Student: The target is a MoaD/ThiS family protein from Zooshikella, possibly a single domain of it: MKLTVFLQGQLRHLIGKDEVVLSLPTPSLSVALHMLCELPFGSRLLAQDGSISPSILFFLGDQQICATDDVSFKHGDTLTLLSPISGG

The starting design is an 84-residue minibinder: GDDELAEVDAILANNKGAIKKIYKVIVKVLRKIIRARKAGGKDSKEIKKLEKKLDKIQEKLAKFLRKNNIKDAEAYFKYFAKNS

Structure prediction before any mutation:
Amino acid sequence: MKLTVFLQGQLRHLIGKDEVVLSLPTPSLSVALHMLCELPFGSRLLAQDGSISPSILFFLGDQQICATDDVSFKHGDTLTLLSPISGG
Amino acid sequence: GDDELAEVDAILANNKGAIKKIYKVIVKVLRKIIRARKAGGKDSKEIKKLEKKLDKIQEKLAKFLRKNNIKDAEAYFKYFAKNS
């Protein structure tokens, strides 16, 4: 399943990309986040302790979700990530 | 007209609960971007205008945090994300 992940706010500037396309072996949020963290820019998503930064906002379509939510993606779903502050 | 930049300026002038209020404005603008992308595609002039507005709002927030020596903004956003 292919998922388009949009990058907004300071995250867009830090990474230098507006979007990333993931080929998910499992259509789940946890797999998507794991794959994002393995990309060359993945460290920009992490706090110093190696967990996903708690300041990043996640949106399934226009619905805000938490990084730890049990989300199963459907065809046409989009994920948007926003960092509201630099460093975050 | 309803202008998110003017809304942020008013919030910052009041200073009361500014971080939470600006967080809500950021979410409002982001939702506008997401809805505009779905309606008209990702490269529309409307989305580019909203992205610049979002950048300005975030810059105003960053200046506010520095002016007020607020070093724990990530904790605020973690709390807001859990309670949204």

What is the site like?

Tutor: It spans target strands bearing hydrophobic L57, F59 and L82, loops carrying D62, Q64 and P84, and a helix with R12. Binder helices 2, 3 and 4 cover it. All structures and binding changes here are computed, with no measurement to confirm them.

Student: How would you classify the effect of L54A/E74A on binding?

Tutor: Predicted binding is greatly decreased. L54 in helix 3 only grazes target Q8 and L82, while E74 in helix 4 rests on target S55. The alanines lose or loosen those contacts, and either could be responsible.

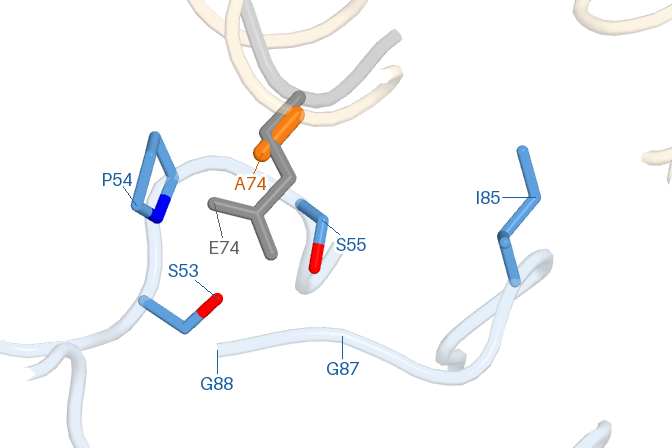
E74A near target P54 and S55, with the old side chain gray, the new one orange and target residues blue. Only one of the repeated predictions is pictured each time, with dashes for its possible hydrogen bonds; the text goes by what most predictions agree on, which may be fewer bonds.

Student: Is binding lower or higher after L30M/R37Y?

Tutor: Lower, by prediction. In helix 2, M30 keeps leucine's contacts and adds target T80, while Y37 lies on target F6 as arginine does. These contacts don't explain the decline.

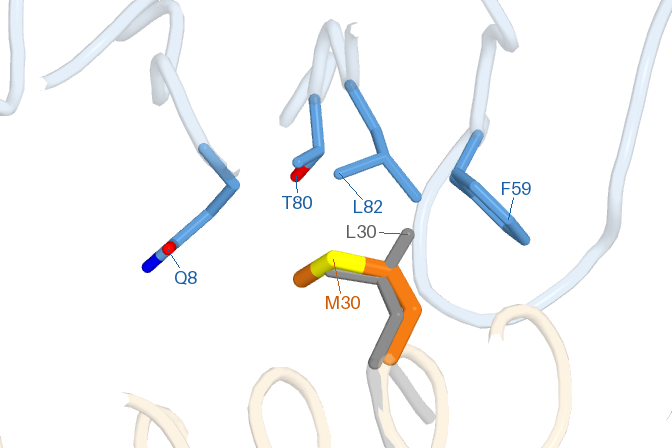
L30M among target Q8, F59, T80 and L82.

Student: Does N14D/L30A/Q58S make it bind better?

Tutor: Yes, predicted binding goes up, and this becomes the working design. A30 gives up target Q8 and L82 but keeps F59. S58 retains a hydrogen bond to the target's P84 backbone, loses that to S83 and meets Q10. Position 14 stays off the interface. Smaller side chains may let the helices settle closer, since binder I26 now reaches target P84 and binder L54 reaches target G9.

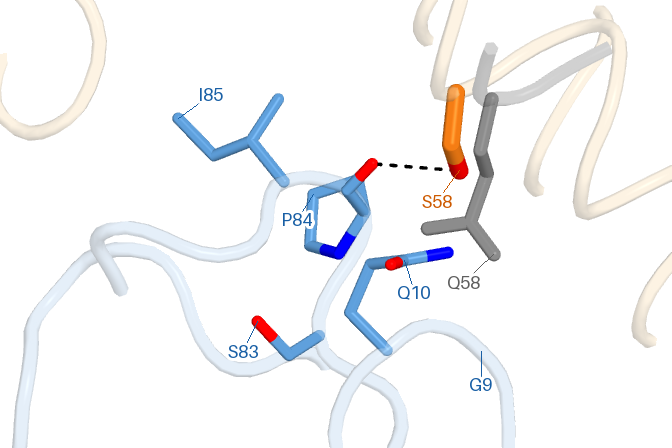
Q58S beside target Q10, S83 and P84.

Student: What effect does I34V/L61K have?

Tutor: A large predicted decrease. The shorter V34 loses target G61, K61 loosens leucine's contact with target I85, and the binder shifts. Lost packing and a charge beside a hydrophobic residue could both contribute.

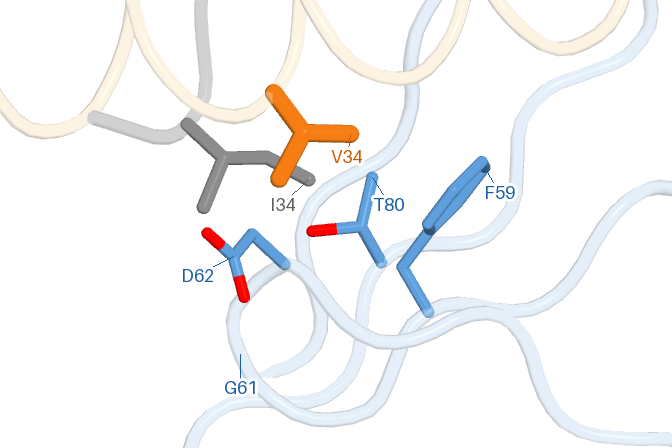
I34V with target F59, G61, D62 and T80.

Student: Is binding lower or higher with L65F/K78Y?

Tutor: Neither; it is predicted to be essentially the same. F65 only brushes target I85, where leucine packs, and Y78 takes over lysine's contact with target P54. Neither change is kept.

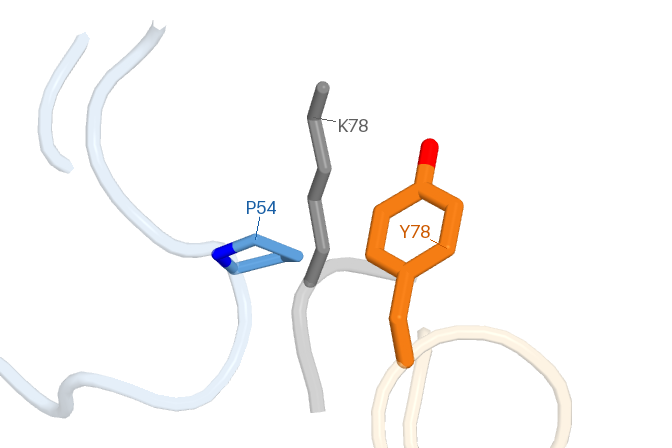
K78Y beside target P54, with the old binder laid onto the new pose.

Student: Does L54N/E74T/A81Y improve binding?

Tutor: No, it is expected to bind worse. Polar N54 loses target G9 and most contact with L82, perhaps because that surface suits a nonpolar partner. T74 keeps target P54 but drops S55, and Y81 finds no steady partner.

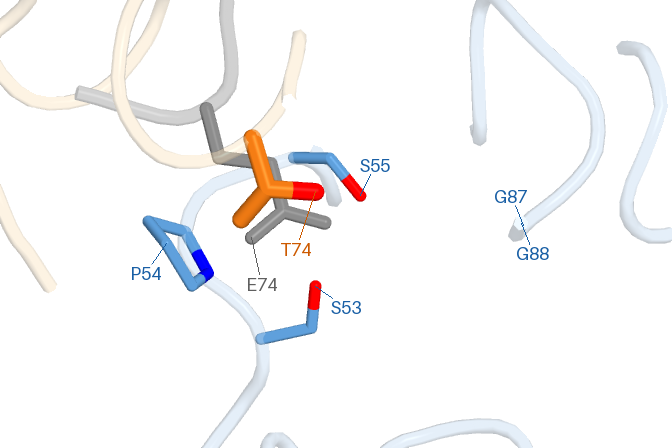
E74T near target S53, P54 and S55.

Student: How would you classify R35M/E51D/F77K?

Tutor: Modelled binding is decreased. Neutral M35 cannot keep the salt bridge to target D62. The shorter D51 still pairs with target R12 but loses its hydrogen bond to Q8. K77 abandons phenylalanine's contacts with target S55, P84 and I85, and the binder shifts. Any of these could matter.

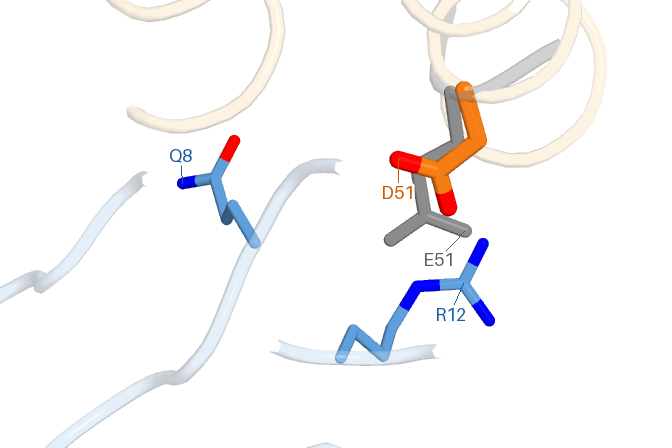
E51D with target Q8 and R12.

Student: Which way does binding move with L54F/L65F?

Tutor: Neither way, in the prediction, so the working design stays. The F54 ring extends to target S83 and P84, but F65 and binder L61 ease away from target I85. Gains and losses may cancel.

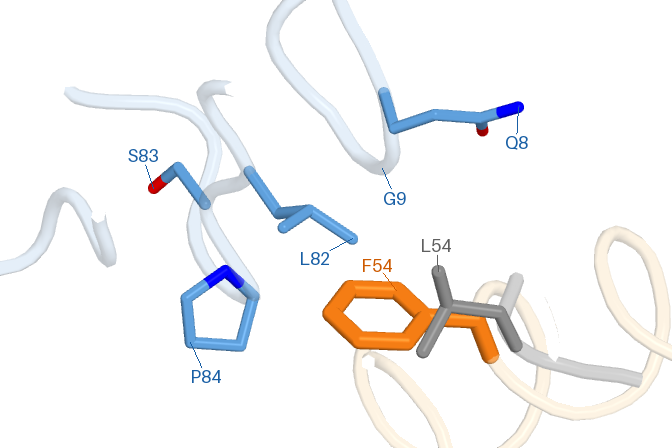
L54F among target G9, L82, S83 and P84.

Student: Does V27D/E51D help?

Tutor: No, predicted binding is worse. Valine lies against target F59, whereas D27 hardly reaches it, and a carboxylate probably suits that ring poorly. D51 again loses target Q8, and binder D55 loses its salt bridge to target R12.

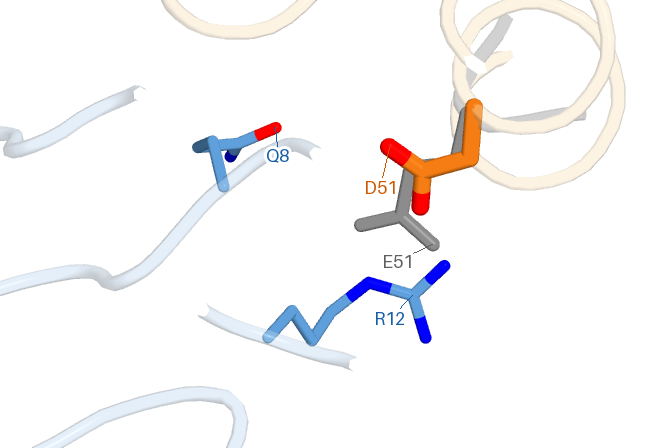
E51D beside target Q8 and R12.

Student: What is the effect of I34L/E74R?

Tutor: Computed binding is sharply decreased. L34 loses target G61, as valine does, which suggests isoleucine's shape matters. But R74 also reverses a charge and loses target S55, so the cause isn't isolated.

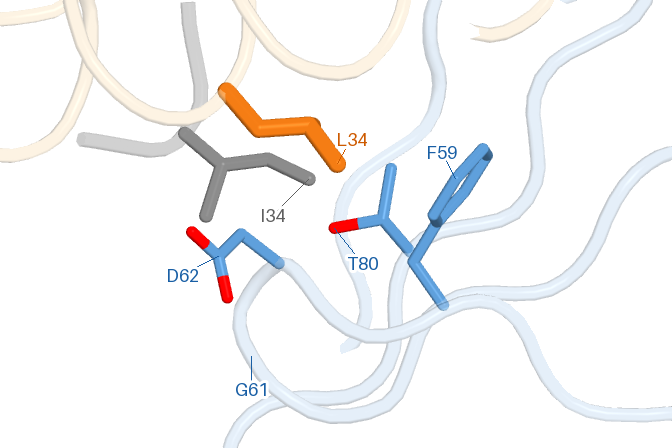
I34L with target F59, G61, D62 and T80.

Student: Is binding lower or higher after A30Y/K82V?

Tutor: Much lower, as modelled. Y30 adds hydrogen bonds to target T80 and the G61 backbone, yet binder I34 loses target F59 and binder Y23 loses its bond to target Q64. The bulky ring may disturb how helix 2 sits. V82 gives up only a faint contact with target C66.

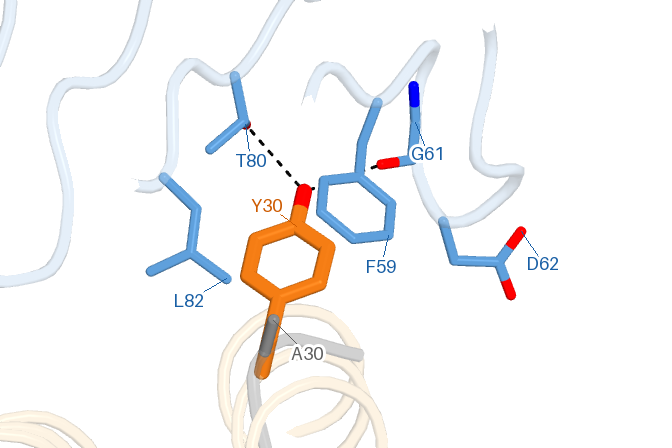
A30Y among target F59, G61, T80 and L82.

Student: Does K78W/K82R make it bind better?

Tutor: No, predicted binding stays about the same, and neither is kept. W78 meets target P54 just as lysine and tyrosine do, suggesting a tolerant position. R82 makes no lasting contact.

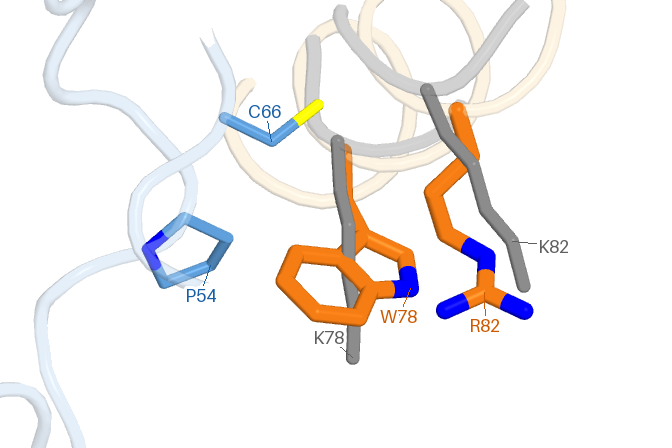
K78W/K82R with target P54 and C66.

Student: How would you classify G40L/S84Q?

Tutor: Predicted binding is increased, and both join the working design. At the binder's tail, serine only skims target Q64, while the longer glutamine packs against it and forms a hydrogen bond. That may explain the gain, though L40, with no steady target contact, could help by stabilizing helix 2.

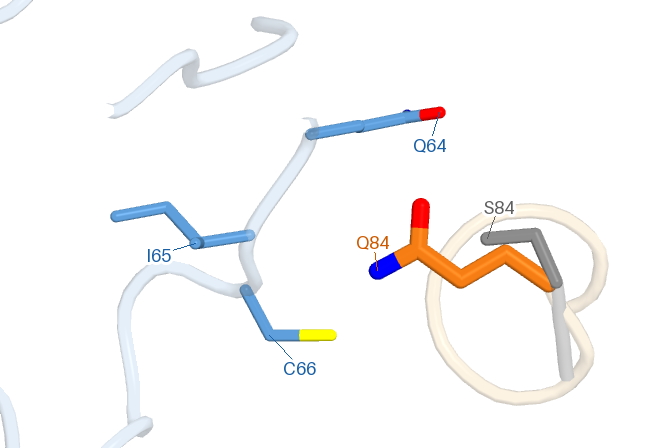
S84Q near target Q64, I65 and C66.

Student: Lower or higher with Y23K/E51S/L61W?

Tutor: Lower, by prediction. K23 loses tyrosine's packing against target L57 and its hydrogen bond to Q64, and binder Q84 also lets go of Q64. S51 still bonds to target Q8 but cannot form the R12 salt bridge. W61 adds target P84, apparently without making up the loss.

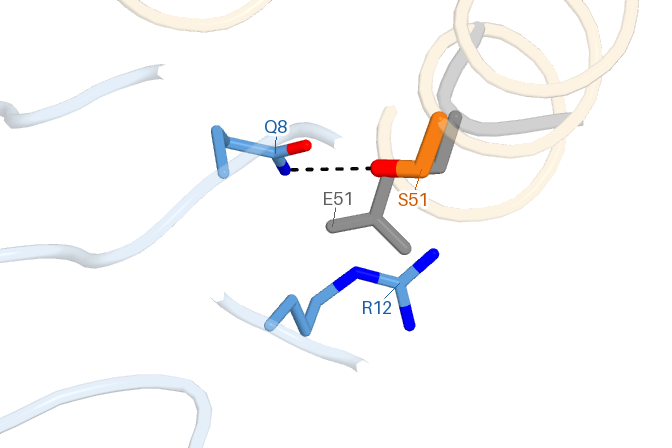
E51S with target Q8 and R12.

Student: Does L54F/S58A improve binding?

Tutor: No, this variant is expected to bind worse. F54 again spreads across more of the target, while A58 loses target Q10 and the hydrogen bond to P84. Since L54F also appears in a neutral variant, S58A is the likelier cause, though the backgrounds differ.

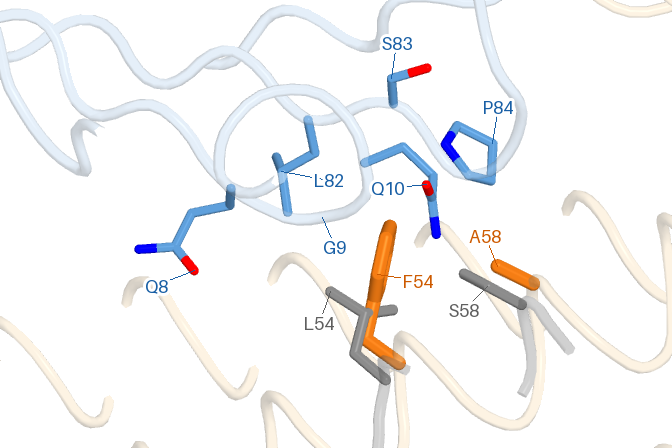
L54F/S58A near target G9, Q10, L82 and P84.

Student: What effect does V25I/S58L/L65I have?

Tutor: Predicted binding is about unchanged, so the working design stays. L58 also lacks serine's hydrogen bond but lies against target G9 and P84, so packing may substitute for it. I25 is off the interface, and I65 just grazes target I85.

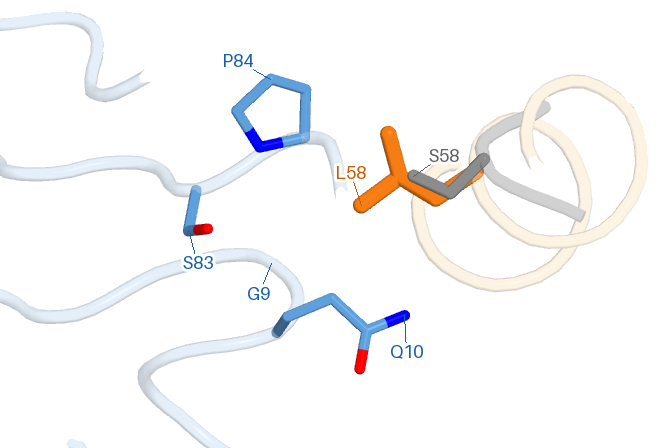
S58L beside target G9, Q10 and P84.

Student: Is binding lower or higher after I19L/F64Y?

Tutor: Higher, in the prediction, and both are kept. Neither position steadily touches the target before or after, although binder E74 regains target S55. Direct contacts don't explain the gain; the binder's helices may fit together differently.

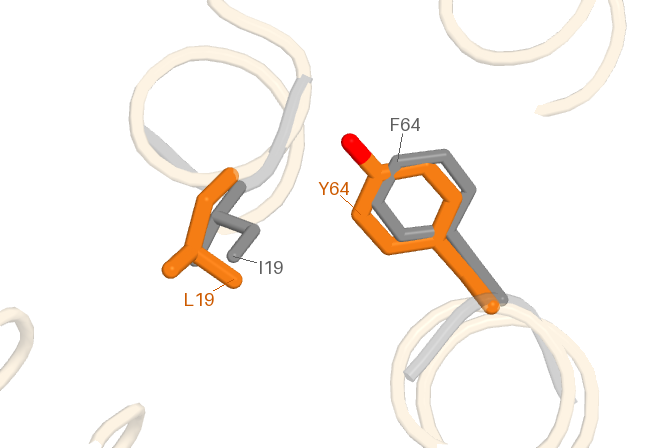
I19L/F64Y, with no target residue close enough to be drawn.

Student: Which design is best overall?

Tutor: The one carrying N14D/I19L/L30A/G40L/Q58S/F64Y/S84Q, predicted to bind far better than the start, with a confidently modelled interface: GDDELAEVDAILADNKGALKKIYKVIVKVARKIIRARKALGKDSKEIKKLEKKLDKISEKLAKYLRKNNIKDAEAYFKYFAKNQ

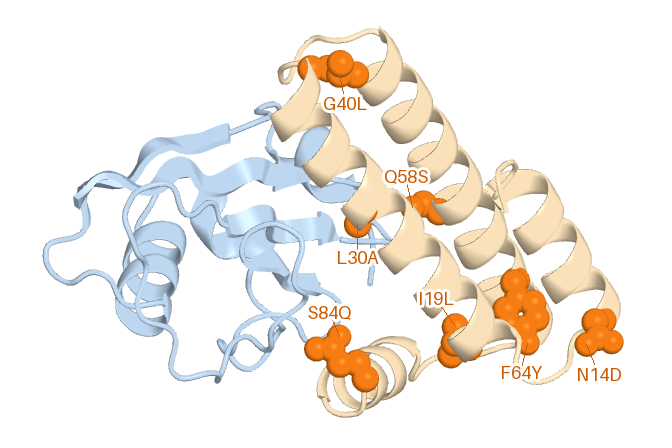
The final complex, with the target pale blue, the binder pale orange and side chains that differ from the start as orange spheres.

Student: So what does this target want from a binder?

Tutor: The changes come in groups, so lessons about single positions are inferences. On helix 2, the predictions favor nonpolar V27, small A30 and branched I34 around target F59, with aromatic Y23 at target L57 and Q64, and positive R35 at target D62.

On helix 3, they favor acidic E51 and D55 at target R12, with glutamate also reaching Q8. They prefer a sizeable hydrophobic residue at 54, serine or leucine at 58 beside target P84, and L61 against target I85. Farther along, they favor E74 and aromatic F77 by target S55, and Q84 at target Q64. Binder positions 65 and 78 look tolerant.

They disfavor new charges at binder positions 23, 27, 61 and 77, a bulky ring at 30, shortening E51, and replacing I34 or E74. Extra contacts alone don't ensure better predicted binding, especially when neighboring residues lose theirs.